User: How does the starting antibody Fv sit on its target, a Pseudomonadota protein containing a group II intron maturase-specific domain?

Target: MLRRGRGRSLSHTLHTLAPILRGWAAYYQLTASKRALETVDGWLRRKLRGILWRQWKRPATRARALMRLGLSEARACHSASNGRGPWWNSGASHLKVALPNRYFARLGLVSLVDTVVRLQSRP

Starting design: VH: QVQLQQSAAELARPGASVKMSCKASGYTSTYYLMHWIKQRPGQGLEWIGYIQVNYGYPEYNQKFRDKTTLTADKSSSTAYMQLSSLTSEDSAVYYCAREDHTIKGFDYWGQGTLVTVSA VL: QAVVTQESALTTSPGETVTLTCRSSTGAVGDGHHVNWVQEKPDHLFTGLIGGTSNRVPGVPARFSGSLIGDKAALTITGAQTEDEAIYFCALEISGSDVFGGGTKLTVL

Computed backbone of the complex, before any changes:
Amino acid sequence: MLRRGRGRSLSHTLHTLAPILRGWAAYYQLTASKRALETVDGWLRRKLRGILWRQWKRPATRARALMRLGLSEARACHSASNGRGPWWNSGASHLKVALPNRYFARLGLVSLVDTVVRLQSRP
Amino acid sequence: QVQLQQSAAELARPGASVKMSCKASGYTSTYYLMHWIKQRPGQGLEWIGYIQVNYGYPEYNQKFRDKTTLTADKSSSTAYMQLSSLTSEDSAVYYCAREDHTIKGFDYWGQGTLVTVSA
Amino acid sequence: QAVVTQESALTTSPGETVTLTCRSSTGAVGDGHHVNWVQEKPDHLFTGLIGGTSNRVPGVPARFSGSLIGDKAALTITGAQTEDEAIYFCALEISGSDVFGGGTKLTVL
Repeated sequence: MLRRGRGRSLSHTLHTLAPILRGWAAYYQLTASKRALETVDGWLRRKLRGILWRQWKRPATRARALMRLGLSEARACHSASNGRGPWWNSGASHLKVALPNRYFARLGLVSLVDTVVRLQSRP
Repeated sequence: QVQLQQSAAELARPGASVKMSCKASGYTSTYYLMHWIKQRPGQGLEWIGYIQVNYGYPEYNQKFRDKTTLTADKSSSTAYMQLSSLTSEDSAVYYCAREDHTIKGFDYWGQGTLVTVSA
Repeated sequence: QAVVTQESALTTSPGETVTLTCRSSTGAVGDGHHVNWVQEKPDHLFTGLIGGTSNRVPGVPARFSGSLIGDKAALTITGAQTEDEAIYFCALEISGSDVFGGGTKLTVL
């Protein structure tokens, strides 16, 4: 699913992922540590940032997208033309600032750590 | 219409914990964040953090990370905030406020839960 | 740490247009800050007015509008009414966190 990031709607991708991530959390709730689940959550967000970077194919498109996401024009233009690939950019500060955890939470990205904590807090 | 109903006022001693609730009604969307905001008497507003009620992560203002625990129960559309190791500085009114992704802002606010910490 | 600054108080009259501003210590305010405006009336009654710089919350009167003016966010009340007497807070999203301004007390005489 994440290998391609097909389609224009990240929101649709996250909705498709939701039952998969919930099933994963339910399956691993007794065996995976909170820290391990946080690591997977972080990796997932990084992968999604990389998919978005790839979808913004041209430097001008990337600069405009970064400015819409709150970066200054100078930083957006510098970052958009840095010549690095999607994985390098997905871990860089300009994309972490532009696409914070809240961006994905707004779109409904399921948290593995939160789901496990809720399952373990049941009476 | 969306309504956020918060739990009753709390009176607690220093060192104790309190857990308050915020129940959403009148809306079925799963794409909102529930925020918690502190207002001390005569002071402005201080952002504590948020949780995505159905799918999300809790995120905290670093100042409150060791003070607060945000949880949610999606089946009842209720968000919870627990305050631990209470001090007099925790005496405040605490609000829940919903952020809707369409307007990208706080659209509805709860009535507030007063917490009073006294020896 | 970011500081968000608002006028401490403003006075207007019924029927007048008044503009409240919201400034950030981190630089110019833009759409990426998802500017919020919130109204507080007596007894801690909070009502959302504007989100995402200019998106009016459903049910909020059309006289309230949000915009960016220069380096600041602005809330404009076109034709102020006596019930608009309140405290108005702005909040800016900065790196996923919200930072509230100190609030502006609007008096309508």

Advisor: Every structure and binding effect here is computed, not measured. Numbering runs sequentially along each chain. The Fv covers the target helix bearing R102 and R106, whose positive charges pair with heavy-chain E99 and light-chain E93; light-chain D98 also meets R102. Heavy-chain L33 and several tyrosines pack around this helix and the following loop.

User: Is heavy-chain H101Y with light-chain G96N predicted to bind better?

Advisor: No, predicted worse. In the CDR3 loops, H101 packs against target R106 and the G96 backbone hydrogen-bonds to R102. The candidate has no reliable pose, leaving the cause unclear.

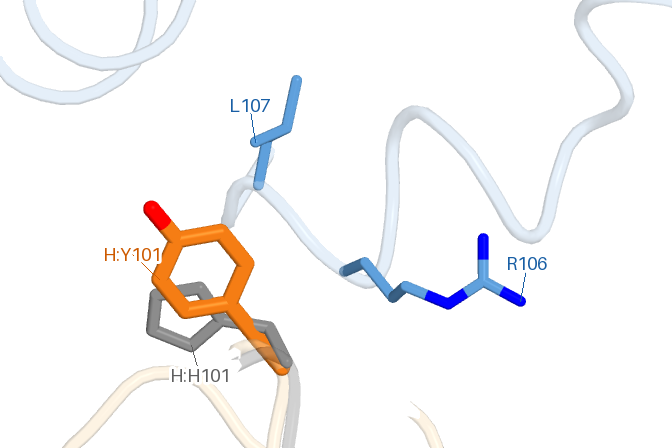
Heavy-chain H101Y overlaid on the parent pose near target R106 and L107, with the old side chain gray, the new orange and the target blue. Only one of the repeated predictions is pictured each time, with dashes for its possible hydrogen bonds; the text goes by what most predictions agree on, which may be fewer bonds.

User: Evaluate heavy-chain G56Q with light-chain G96N: better, worse or equivalent?

Advisor: A worse binder, as modelled. G56, in CDR-H2, grazes target L109, S111 and D114. Replacing glycines adds bulk and restricts the backbone, which may explain why no convincing pose emerges.

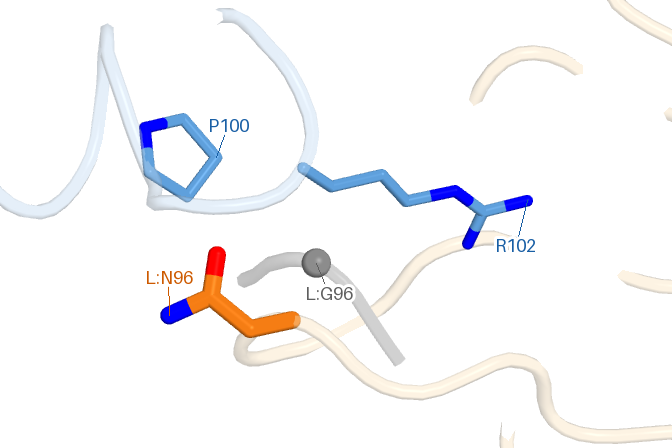
Light-chain G96N overlaid on the parent pose near target P100 and R102.

User: Do heavy-chain P58T and K104R strengthen binding over the parent sequence?

Advisor: Yes, stronger binding is predicted, and both carry forward. In CDR-H3, K104 has no stable contact, whereas arginine hydrogen-bonds to the target backbone at R68 and L69 and packs against L69 and R106. Its branched, hydrogen-donating tip plausibly offsets the like charge of R106. The pose shifts: heavy-chain Q52 gains R106, Y55 leaves A18 and R22, and T58 lacks proline's contact with D114. Neither edit is tested alone.

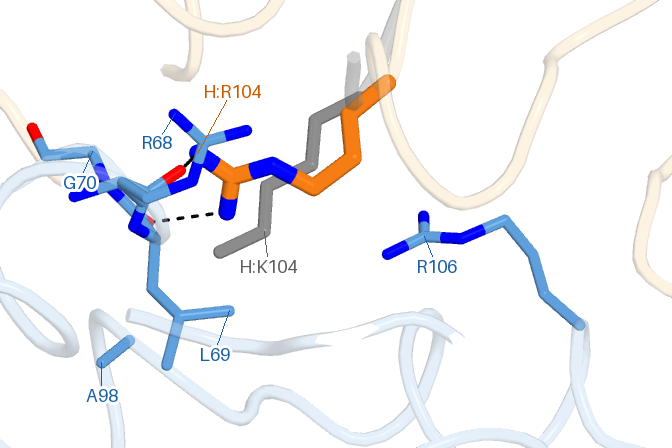
Heavy-chain K104R near target R68, L69 and R106, with the old binder overlaid on the new pose.

User: Say we introduce heavy-chain Y31I, Y55K and R104K with light-chain D98N. Gain, loss or no real change?

Advisor: A large predicted loss, with no dependable pose. The edits remove tyrosines lying against target S11, L107 and G108, the arginine that grips the backbone, and the charge pairing with R102. Any could matter.

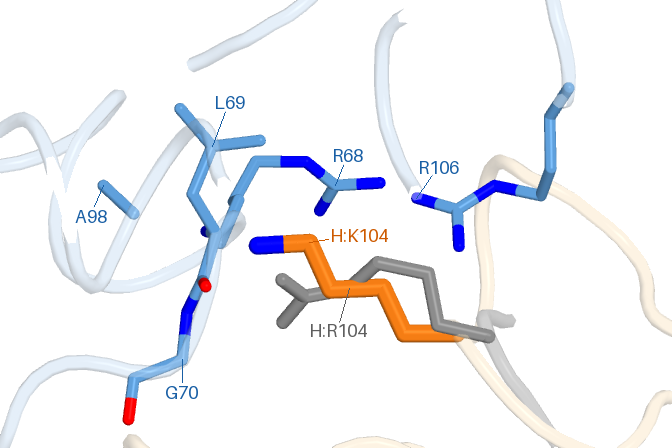
Heavy-chain R104K overlaid on the parent pose near target R68, L69 and R106.

User: What is the expected outcome of heavy-chain G56A with light-chain D98N?

Advisor: Probably much weaker binding, and the pose is uncertain. Asparagine resembles aspartate but cannot keep its salt bridge to target R102. Alanine may also strain the loop near target D114 and R118.

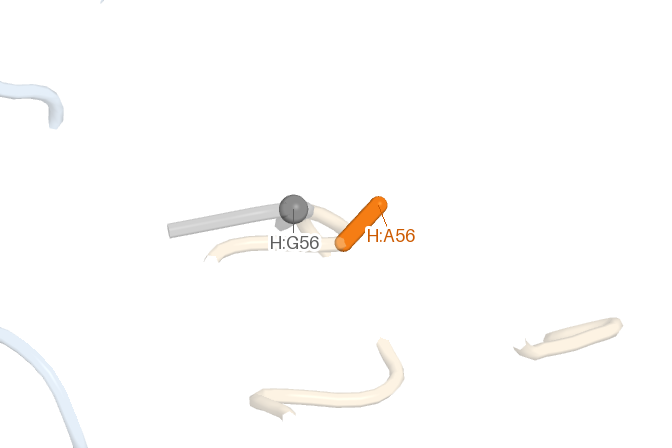
Close-up of heavy-chain G56A, with no target residue near enough to draw.

User: Would light-chain D31Q and H34L help or hurt?

Advisor: Hurt badly, by prediction, leaving no credible pose. In the parent's CDR-L1, D31 pairs with target R75 and hydrogen-bonds to the S72 backbone, while H34 bonds to the V97 backbone. Glutamine lacks the charge, and leucine's side chain cannot hydrogen-bond.

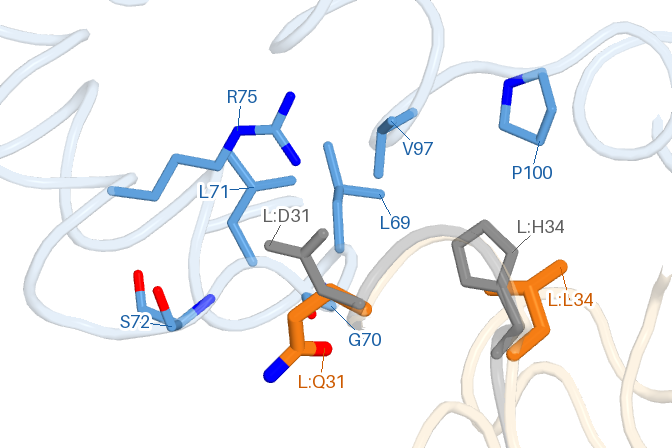
Light-chain D31Q and H34L overlaid on the parent pose near target S72, R75 and V97.

User: Is heavy-chain T102Q and R104E with light-chain G32L and E93D predicted to bind better?

Advisor: No, predicted far worse, without a settled pose. Glutamate cannot donate R104's hydrogen bonds, and shortening E93 may weaken its salt bridge to target R102. T102 has no stable contact to lose, and G32 only brushes target V97.

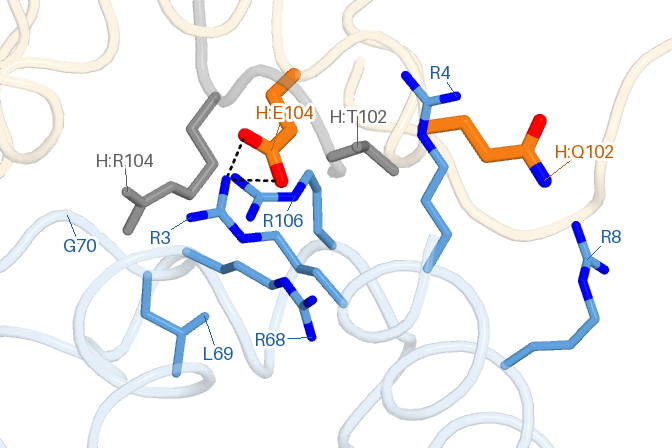
Heavy-chain R104E and T102Q, with target R68, L69 and R106 among the residues drawn.

User: How about heavy-chain L33F, H35N, Y50F and R104L: better, worse or equivalent?

Advisor: Far worse in the prediction, with no trustworthy pose. L33 nestles against target R102, A105 and R106, where phenylalanine may be too bulky. Y50 and, marginally, H35 touch R102 too, and leucine forfeits R104's hydrogen bonds.

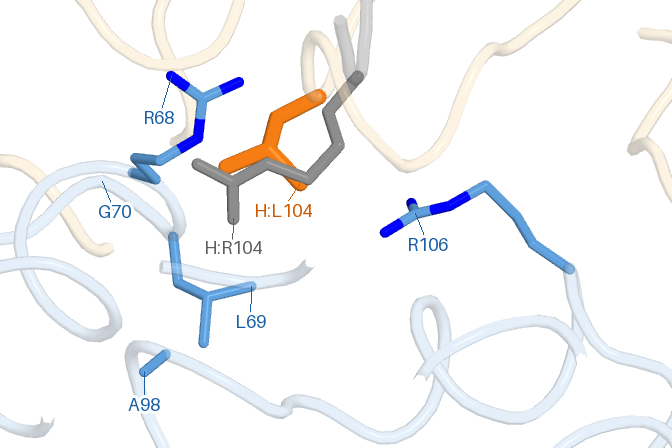
Heavy-chain R104L overlaid on the parent pose near target R68, L69 and R106.

User: Does heavy-chain E99D with light-chain G32D, G96N and S97V strengthen binding?

Advisor: Yes, stronger predicted binding, making this the parent sequence. The shorter D99 keeps the salt bridge to target R106 but loses R102. Light-chain D32 and D31 now pack against target V97, N96 retains the backbone bond to R102, and V97 of the light chain only skims that arginine. Extra negative charge may suit this basic surface, though no edit is isolated. G96N, present in earlier losses, is evidently tolerated here.

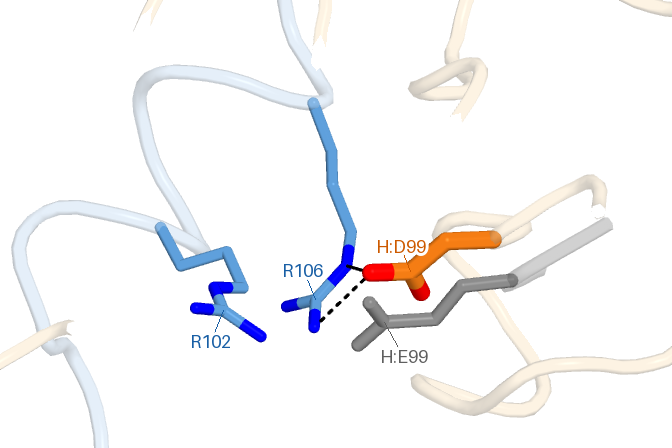
Heavy-chain E99D beside target R102 and R106.

User: Say we add heavy-chain Y57I, T58Y and H101E with light-chain D32V. Gain or loss, or neither?

Advisor: A steep computed loss, with the pose unresolved. In this parent, Y57 packs against target A105, S111 and D114, T58 hydrogen-bonds to D114, H101 lies against R106 and L107, and D32 meets V97. Changing them together obscures the cause.

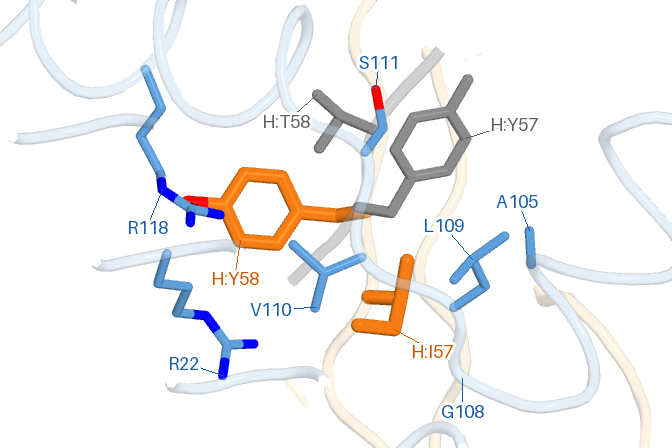
Heavy-chain Y57I and T58Y near target A105, S111 and R118.

User: What should we expect from heavy-chain L33W and H101I?

Advisor: Probably greatly diminished binding, with no reliable pose. Tryptophan may overcrowd leucine's place on the target helix, while isoleucine removes the flat ring beside target R106.

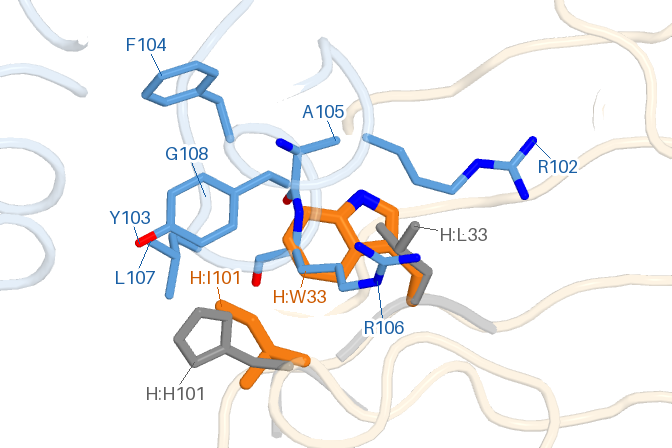
Heavy-chain H101I and L33W overlaid on the parent pose near target R102, A105 and R106.

User: Would heavy-chain H101Y with light-chain N96D help or hurt?

Advisor: Neither, really, as predicted, so the parent sequence stays. Tyrosine preserves the packing against target R106 and L107. D96 keeps the bond to R102, which uses the backbone and so need not depend on the side chain. Heavy-chain T58 loses a hydrogen bond to D114.

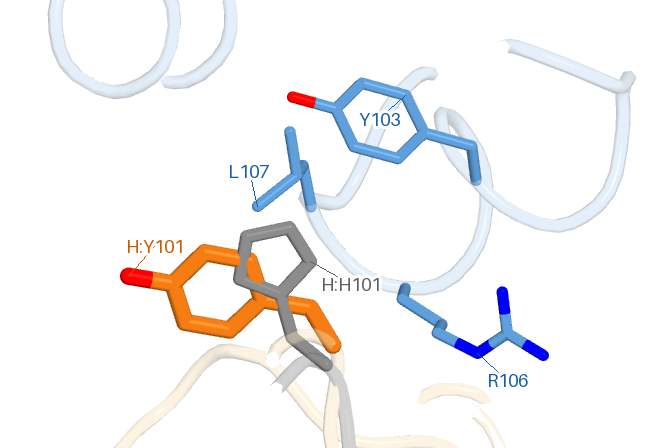
Heavy-chain H101Y beside target Y103, R106 and L107.

User: Are heavy-chain L33S and Y57T predicted to improve binding?

Advisor: No, predicted far worse, and no clear pose forms. Both original residues pack against target A105 and its surroundings, which small polar replacements probably cover poorly.

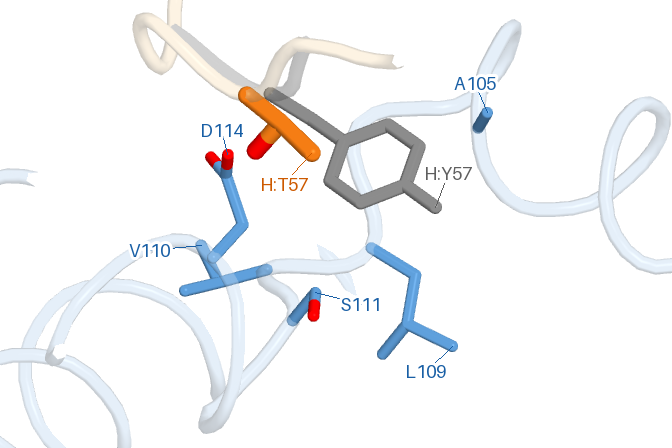
Heavy-chain Y57T overlaid on the parent pose near target A105, S111 and D114.

User: Evaluate heavy-chain V53P with light-chain G30D: better, worse or equivalent?

Advisor: A better binder, as computed, and both edits are kept. Neither position, in CDR-H2 and CDR-L1 respectively, steadily touches the target before or after. Elsewhere, light-chain D32 gains a salt bridge to R75, heavy-chain E59 bonds to N101 and Y55 meets V110, while some packing on A105, R106 and D114 goes. Altered loop shape or overall charge may be responsible.

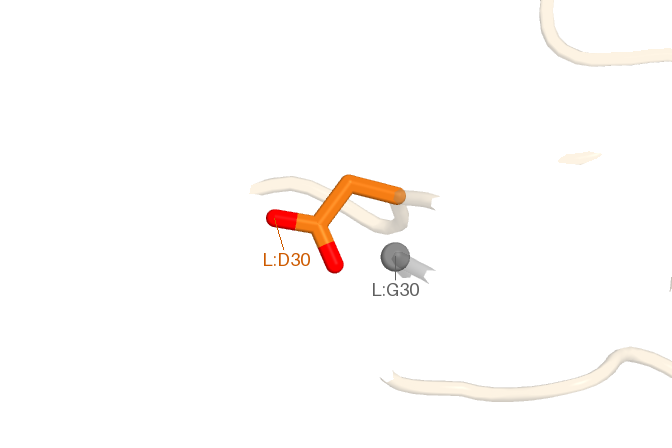
Close-up of light-chain G30D, with no target residue near enough to draw.

User: Does heavy-chain H101Y with light-chain I94Y strengthen binding?

Advisor: No, predicted binding weakens. Y101 adds packing against target L107, and position 94 in CDR-L3 remains without stable contact. However, heavy-chain Y55 and E59 lose hydrogen bonds to target H15 and N101. Since H101Y appears in an earlier neutral candidate, I94Y may be acting indirectly, but that is unproven.

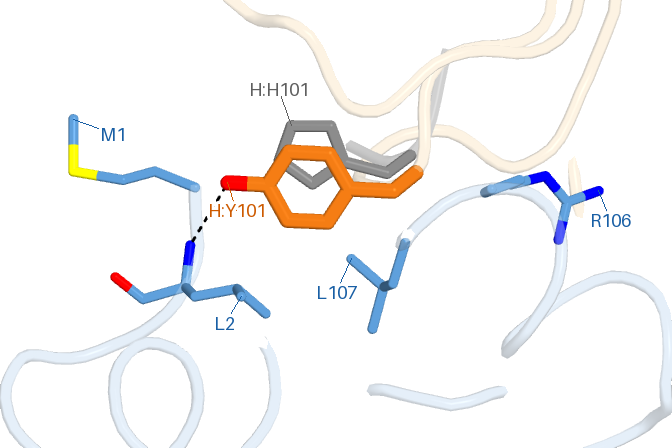
Heavy-chain H101Y, with target R106 and L107 among the residues drawn.

User: Which design is best overall?

Advisor: The one carrying heavy-chain V53P, P58T, E99D and K104R with light-chain G30D, G32D, G96N and S97V. It is predicted to bind far better than the start, with a confidently modelled interface.

Final design: VH: QVQLQQSAAELARPGASVKMSCKASGYTSTYYLMHWIKQRPGQGLEWIGYIQPNYGYTEYNQKFRDKTTLTADKSSSTAYMQLSSLTSEDSAVYYCARDDHTIRGFDYWGQGTLVTVSA VL: QAVVTQESALTTSPGETVTLTCRSSTGAVDDDHHVNWVQEKPDHLFTGLIGGTSNRVPGVPARFSGSLIGDKAALTITGAQTEDEAIYFCALEISNVDVFGGGTKLTVL

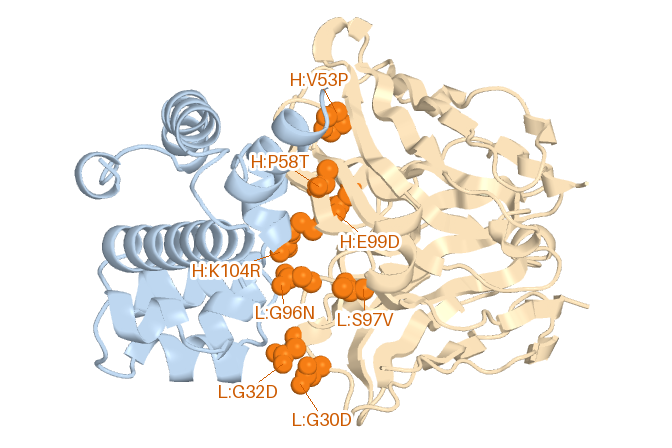
The final complex, with the target pale blue, the binder pale orange and changed side chains as orange spheres.

User: What does this target want from a binder?

Advisor: The predictions favor acidic side chains facing its arginines: light-chain E93 and D98 at R102, heavy-chain D99 at R106, and light-chain D31 and D32 at R75. They also favor hydrogen bonding to its exposed backbone, through heavy-chain R104 and Q52 and light-chain H34. On the heavy chain, packing comes from a medium hydrophobic residue at 33, tyrosines at 31, 50, 55 and 57, and a ring at 101, while T58 and E59 supply polar links to target D114 and N101.

Because edits come in groups, the cautions are tentative. The predictions argue against neutralizing light-chain D31 or D98, replacing heavy-chain R104, resizing L33, shrinking Y57 or adding a side chain at G56.